The binder covers a mixed surface on its target, a polymerase beta nucleotidyltransferase domain-containing protein from Methanosarcinales. One part is helical and rich in aromatic side chains, while the other is made of strands and loops bearing several aspartates. The structures and outcomes described here are all computed: they are plausible predictions that no measurement has confirmed.

Target sequence: MISKNDKLLILKYAKKYKLTRVILFGSSSERTDANDIDIGVIGLAPESFFDFCWELYRDLSKPLDVIDLSKDCLFNKLVKRDGVVLYG

Starting design, a 90-residue minibinder: SRLYEYRQKLRKVAEELSPAAAAIIREIVSLIAQADQTESLKERRRLKKQIQARFLELGKTLVEEQGEEVRKSPTVQTIKTLFADIMNEL

A model of the two together, with the target as the first chain:
């Protein structure tokens, strides 16, 4: 699980970048003592990917990992199935 | 390979940057080469996370050195394109 402040920051940038969905996965979806924040995103324009990641990276309390869920691969299917939806 | 092409483009970009920023790019190049060589899916995912983190630190370093306006520069636009392409390829 992630802090209330980190969740609010993720929601802020999800809205700014007009994302369709944000999914929390990995250890941060299950534990508050996780070492990093892992999110998957749907609807992020490729040209905005760096800016989205970087703006969150500056503001979040933990190291960030972002994956693009628009690709149809097994890992992304598992994230969509098992992850915690934060936005959308 | 496309990862080899991306590494070459990153080396060219580093020629335009400060020693600190260029060092981060060299680290990124090394991590991409390791990811290109590994057969382990787990190791490739671990390296991909490290590459993303190094790119984000590069962005922070450039803004610290040159201010927010650097984000509009052609050099940073090239870095943003490479970031997206590399993350998609890995």
């Amino acid at each position: 699980m992630i802090s209330k402040n980190d969740k609010l920051l993720i929601l802020k940038y999800a809205k700014k970048y007009k994302l369709t969905r944000v999914i929390l996965f990995g250890s941060s979806s299950e534990r508050t003592d996780a070492n990093d924040i892992d999110i998957g995103v749907i609807g992020l324009a490729p040209e905005s990917f760096f800016d989205f990641c970087w703006e969150l990276y500056r503001d979040l309390s933990k190291p960030l990992d972002v994956i693009d869920l628009s690709k149809d691969c097994l890992f992304n299917k598992l994230v969509k199935r098992d992850g915690v939806v934060l936005y959308g | 390979s496309r990862l080899y092409e991306y590494r070459q483009k990153l080396r060219k970009v580093a020629e335009e940057l400060s020693p600190a920023a260029a060092a981060i790019i060299r680290e990124i190049v090394s991590l991409i080469a390791q990811a290109d060589q590994t057969e382990s899916l787990k190791e490739r995912r671990r390296l991909k996370k490290q590459i993303q983190a190094r790119f984000l630190e590069l962005g922070k370093t450039l803004v610290e050195e040159q201010g927010e306006e650097v984000r509009k520069s052609p050099t940073v636009q090239t870095i943003k394109t490479l970031f997206a392409d590399i993350m998609n390829e890995l």

At the start, the binder's helix 3 runs across both parts, with Lys49 beside the target's aspartates and Leu56 among its aromatic rings. Helix 4 reaches charged target residues, and helix 5 lies against the target's Phe49 and Phe50. Every substitution is in the binder, and each variant is compared with its parent, the best design up to that point.

## Variant 1

With p.Leu56Val/p.Arg71Gly/p.Phe83Trp, the modelled interaction gets much weaker, and the parent stays. In the parent, Leu56 nestles among the target's Phe50, Cys53, Trp54 and Tyr57, Arg71 forms salt bridges with target Asp51 and Glu55, and Phe83 rests on target Phe49, Phe50 and Cys53. The variant cannot be placed reliably on the target, so its contacts are unknown. Shorter reach at 56, lost charge at 71 or extra bulk at 83 could each contribute.

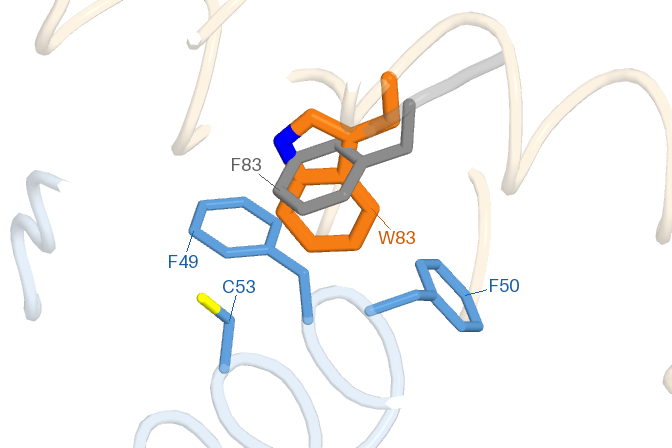
Close-up of p.Phe83Trp with target Phe49, Phe50 and Cys53, showing the old side chain in gray, the new one in orange and the target's residues in blue. Each close-up shows one of several predicted models, with close polar atoms joined by dashes; the text goes by what most predictions agree on, which may be fewer bonds.

## Variant 2

The predicted effect of p.Lys49Leu/p.Phe55Ser/p.Leu56Trp is strongly negative, and the variant is dropped. Again no trustworthy arrangement of the complex emerges. Leucine cannot replace the salt bridges from binder Lys49 to target Asp36 and Asp38, and tryptophan may be too large for the space Leu56 fills. Binder Phe55 only grazes target Phe50, though it might support the binder's own fold. These possibilities cannot be separated.

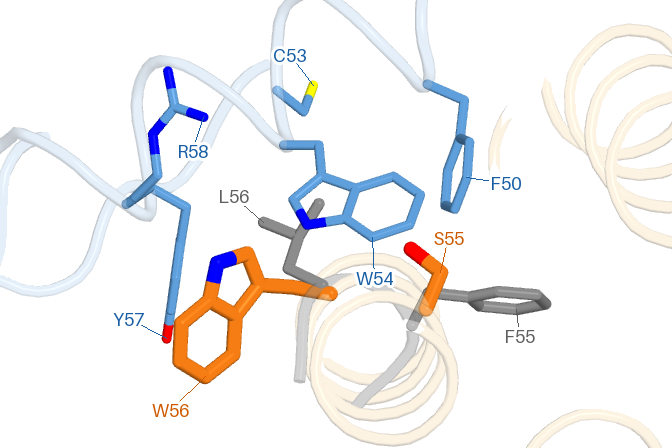
p.Leu56Trp and p.Phe55Ser with target Phe50, Cys53, Trp54, Tyr57 and Arg58.

## Variant 3

On its own, p.Lys80His is expected to hurt badly, so lysine is kept. In helix 5, Lys80 lies along the target's Phe50 and forms a salt bridge with its Asp51. Histidine still touches Phe50 but loses Asp51. Being shorter and mostly uncharged, it probably cannot serve a spot that combines a greasy ring with an acid.

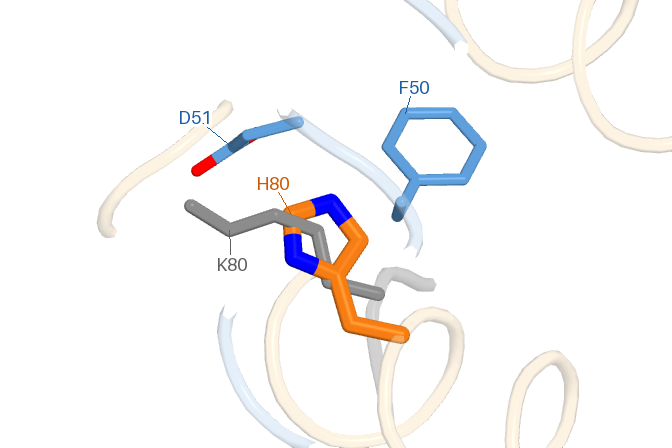
p.Lys80His beside target Phe50 and Asp51.

## Variant 4

p.Phe83Met makes the modelled interaction far weaker and is not retained. Methionine keeps the contacts with target Phe49 and Phe50 but misses Cys53, and binder Gln52 stops packing against target Val66. Hydrophobic character alone seems insufficient here, as a flexible chain does not reproduce the broad, flat face of a phenyl ring.

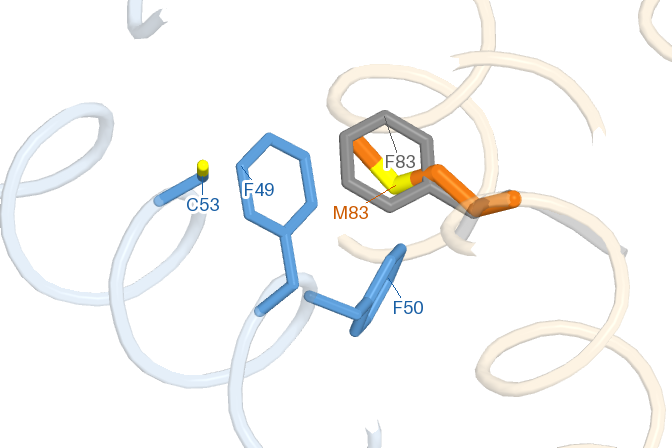
p.Phe83Met with target Phe49, Phe50 and Cys53.

## Variant 5

For p.Arg45His/p.Arg71Trp/p.Phe83Tyr, the predicted effect is large and negative, leaving the parent in place. His45 touches target Phe25 as well as Phe75, which the arginine already reaches. Trp71 lies against target Phe50 and Trp54 and hydrogen-bonds to Asp51, but gives up the arginine's salt bridges. Tyr83 loses target Cys53.

Elsewhere, binder Phe55 settles onto target Phe50, while binder Glu57 and Met87 lose their hold on target Tyr57 and Phe49, respectively. The added aromatic contacts apparently do not cover the losses, though no one substitution can be blamed.

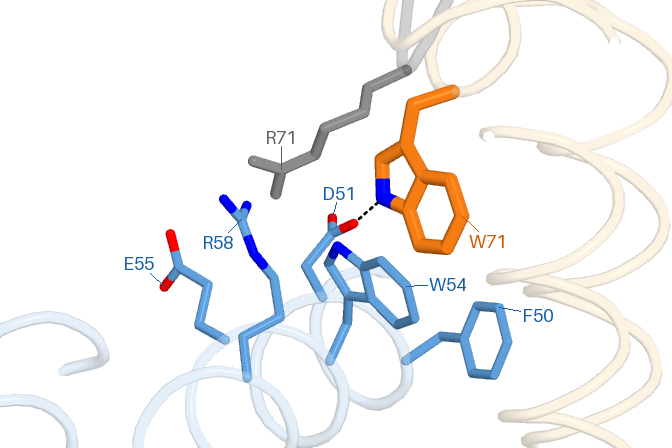
p.Arg71Trp with target Phe50, Asp51, Trp54, Glu55 and Arg58.

## Variant 6

The modelled interaction weakens sharply with p.Lys49Trp, which is set aside. From helix 3, Lys49 pairs with the target's Asp36 and Asp38 and lies against Asp65. Tryptophan trades all this for a contact with target Ile67, and the backbone hydrogen bond between binder Asn88 and target Lys71 also disappears. The acidic cluster probably needs a positive partner more than extra hydrophobic surface.

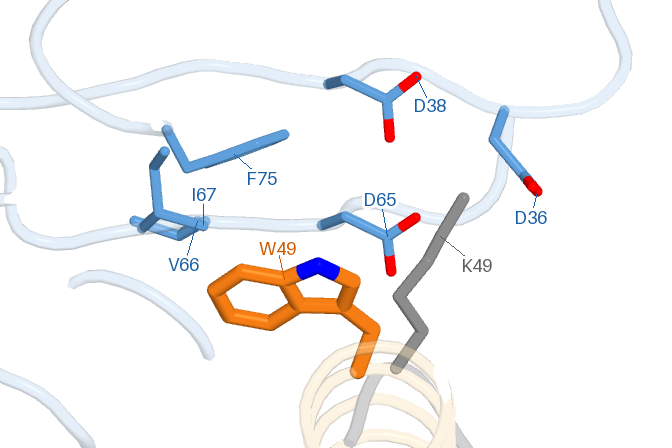
p.Lys49Trp with target Asp36, Asp38, Asp65, Val66, Ile67 and Phe75.

## Variant 7

p.Leu41Phe is expected to help, and this variant becomes the parent. Leu41, in helix 3, has no lasting contact with the target, whereas phenylalanine reaches the target's Phe75. One turn along, binder Arg45 gains salt bridges with target Asp38 and Asp65, although binder Gln52 no longer packs against target Val66. The ring likely helps both by covering Phe75 and by settling this end of the helix near the aspartates.

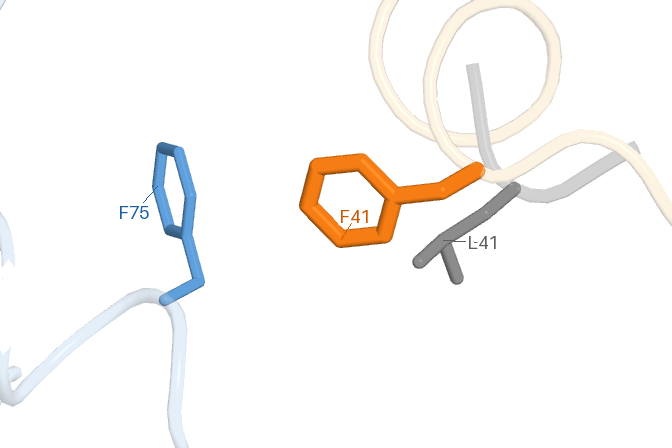
p.Leu41Phe next to target Phe75.

## Variant 8

p.Phe83His has a strongly negative predicted effect, so the parent is unchanged. Histidine still meets target Phe49 and Phe50 but not Cys53, and binder Asn88 loses its backbone hydrogen bond to target Lys71. A smaller, polar ring appears to be a poor match for this hydrophobic patch.

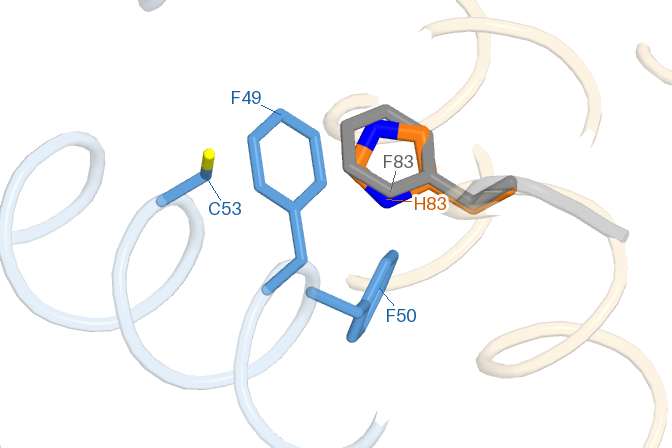
p.Phe83His with target Phe49, Phe50 and Cys53.

## Variant 9

With p.Phe83His/p.Ala84Asn/p.Asp85Leu, the modelled interaction gets weaker, and none of the three is carried forward. His83 again lacks target Cys53. Asn84 keeps the alanine's contact with target Phe49 and adds a hydrogen bond to the backbone of target Pro46. Position 85 stays off the interface with either residue. The setback is smaller than with p.Phe83His alone, so the other two substitutions seem to compensate in part, perhaps through that hydrogen bond.

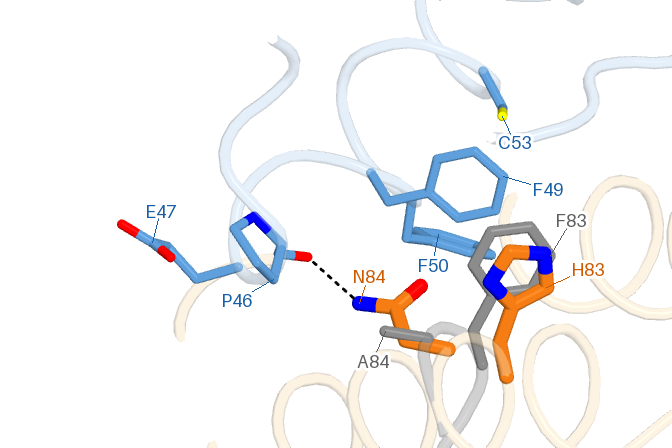
p.Phe83His and p.Ala84Asn with target Pro46, Glu47, Phe49, Phe50 and Cys53.

## Variant 10

The predicted effect of p.Glu57Gln is neutral, and glutamate stays. Binder Glu57, in helix 3, hydrogen-bonds to the target's Tyr57, while glutamine merely brushes it. Neither the charge nor the bond seems to contribute much, possibly because water can satisfy these groups equally well.

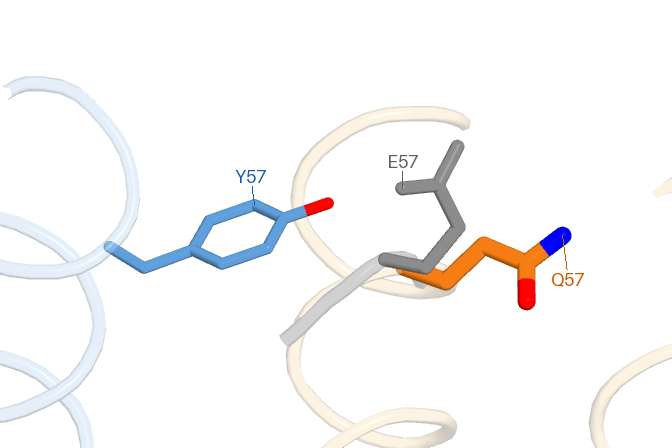
p.Glu57Gln beside target Tyr57.

## Variant 11

p.Glu57Asp leaves the modelled interaction about the same and is not adopted. The shorter acid keeps the hydrogen bond to target Tyr57, and binder Lys60 gains a contact with target Trp54. Together with the glutamine result, this suggests that binder position 57 tolerates modest polar changes.

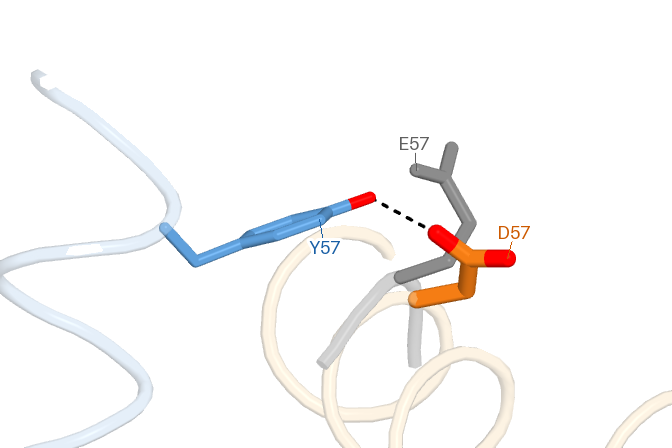
p.Glu57Asp beside target Tyr57.

## Variant 12

The modelled interaction gets stronger with p.Leu58Ala/p.Gly59Asn/p.Ala84Asn, and all three pass into the new parent. In helix 3, position 58 makes no regular target contact before or after. Gly59 hardly reaches the target's Phe50 and Trp54, but asparagine supplies a side chain that rests on both. In helix 5, Asn84 exchanges the alanine's contact with target Phe49 for a hydrogen bond to the backbone of target Phe50.

Contacts around target Trp54 shift: binder Lys60 gains it, while binder Val63 and Arg71 lose it. The salt bridge from binder Glu68 to target Arg58 also goes. Filling the gap at 59 and bonding to the backbone from 84 are both plausible sources of the gain, but neither is isolated.

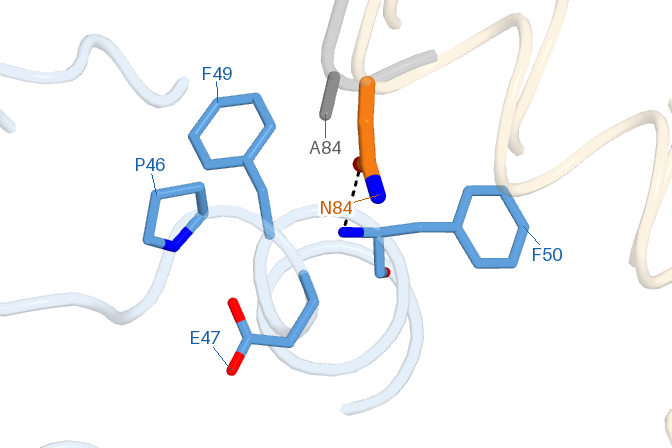
p.Ala84Asn with target Pro46, Glu47, Phe49 and Phe50.

## Variant 13

p.Arg45Lys/p.Phe83Tyr/p.Asn88Lys is expected to hurt considerably and is discarded. In the parent, Arg45 touches target Phe25 and Phe75 and forms salt bridges with Asp38 and Asp65. Lysine keeps only Phe75, which suggests that arginine's reach and broad charged group matter to these contacts. Tyr83 retains only target Phe50, Lys88 lacks the backbone hydrogen bond to target Lys71, and binder Met87 leaves target Phe49. With losses at both ends of the interface, each substitution's share is unclear.

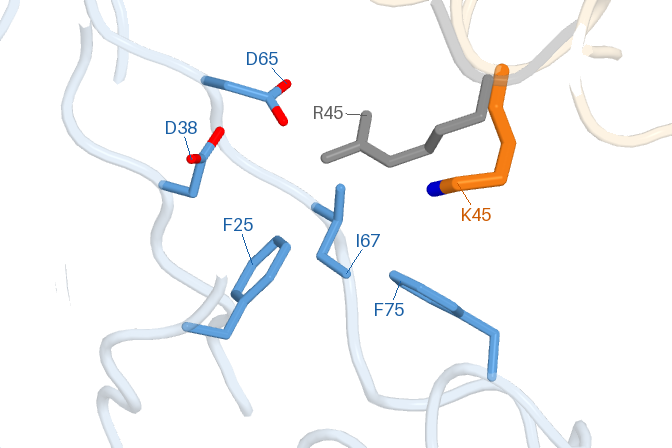
p.Arg45Lys with target Phe25, Asp38, Asp65, Ile67 and Phe75.

## Variant 14

For p.Phe83Thr the predicted effect is negative, so phenylalanine remains. The small side chain touches target Phe50 but loses Phe49 and Cys53, presumably leaving the patch underfilled. Binder Glu68 and Arg71 regain their contacts with target Arg58 and Trp54, respectively. The loss is milder than with methionine or histidine alone, which the contacts at 83 do not explain; the parents also differ.

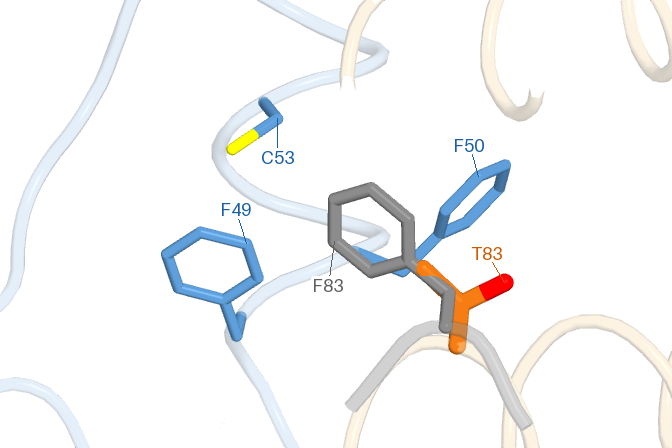
p.Phe83Thr with target Phe49, Phe50 and Cys53.

## Variant 15

p.Glu64Asp is expected to make little difference, and the parent is kept. Neither acid at this helix 3 position engages the target consistently. Binder Val63 regains target Trp54 and binder Glu57 loses its hydrogen bond to target Tyr57, again suggesting that this bond is dispensable.

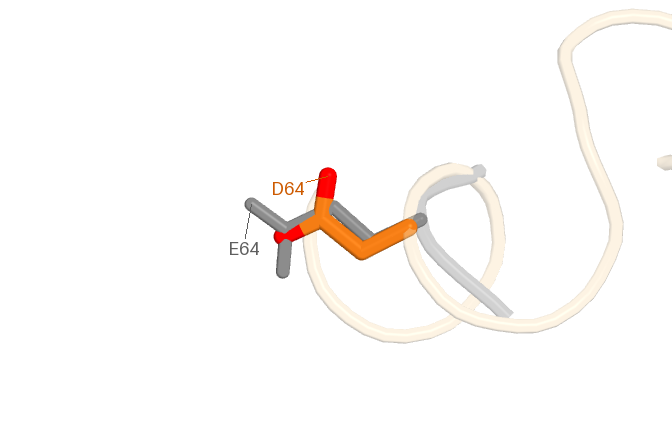
p.Glu64Asp, with no target residue near enough to be drawn.

## Variant 16

The modelled interaction is essentially unchanged by p.Thr75Ala, which is not taken up. Binder position 75, in helix 5, has no persistent target contact with either side chain. Binder Asn84 picks up a hydrogen bond to the backbone of target Pro46, without evident benefit.

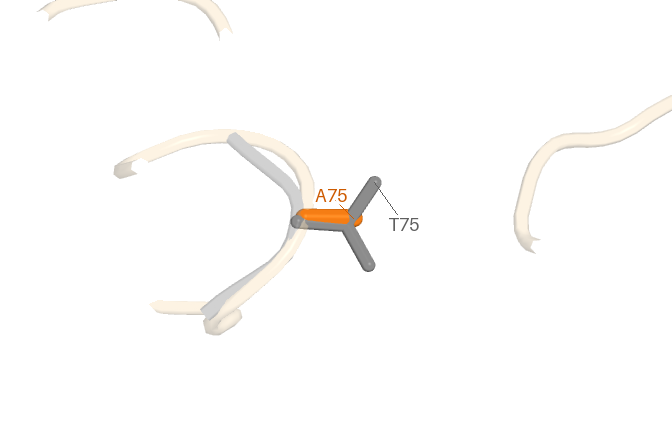
p.Thr75Ala, with no target residue close enough to show.

## Variant 17

p.Phe41Ile/p.Glu68Tyr/p.Asn84Leu weakens the modelled interaction, and the parent stands. Ile41 fails to reach target Phe75, as leucine did. In helix 4, Glu68 only skims target Arg58, and tyrosine finds no stable partner. Leu84 lies against target Pro46 and Phe49 but cannot make the asparagine's hydrogen bond to the Phe50 backbone. The result fits a preference for a ring at 41 and a polar group at 84, without establishing either separately.

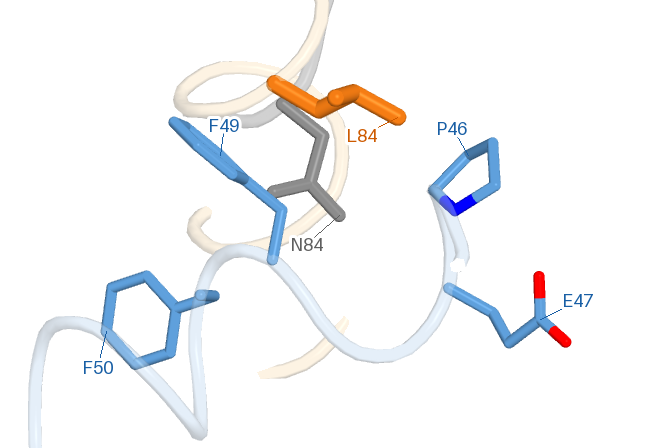
p.Asn84Leu with target Pro46, Glu47, Phe49 and Phe50.

## The resulting design

The best design overall is variant 12, which carries p.Leu41Phe/p.Leu58Ala/p.Gly59Asn/p.Ala84Asn relative to the start. Its modelled interaction is stronger than the starting design's, and its interface is predicted with confidence.

Final sequence: SRLYEYRQKLRKVAEELSPAAAAIIREIVSLIAQADQTESFKERRRLKKQIQARFLEANKTLVEEQGEEVRKSPTVQTIKTLFNDIMNEL

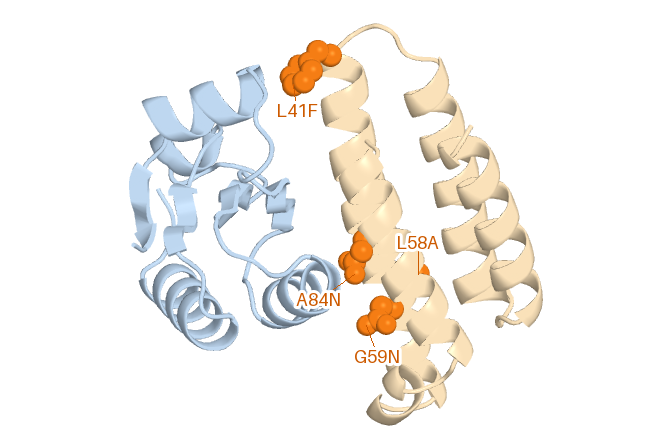
The whole final complex, with the target in pale blue, the binder in pale orange and the side chains that differ from the start as orange spheres.

## What the target wants

On the aromatic surface, the predictions favor phenylalanine at binder position 83, spanning target Phe49, Phe50 and Cys53. Methionine, histidine and threonine each weaken the modelled interaction, and tyrosine and tryptophan appear only in unfavorable combinations. Binder Leu56 sits centrally among target Phe50, Cys53, Trp54 and Tyr57 and is best left alone, although its replacements never occur singly.

Opposite the target's acids, the predictions favor long, positive side chains: binder Lys49 for Asp36 and Asp38, and binder Lys80 for Asp51. Arginine at binder positions 45 and 71 fits the same pattern, on evidence from combined substitutions only. Trading these charges for rings is the change to avoid, even when new packing appears.

The predicted gains come from positions with little or no initial contact. Binder Phe41 reaches target Phe75 and helps by itself. Binder Asn59, against target Phe50 and Trp54, and Asn84, bonded to the target backbone, are favored as a set with Ala58. Conservative changes at binder positions 57, 64 and 75 are expected to matter little.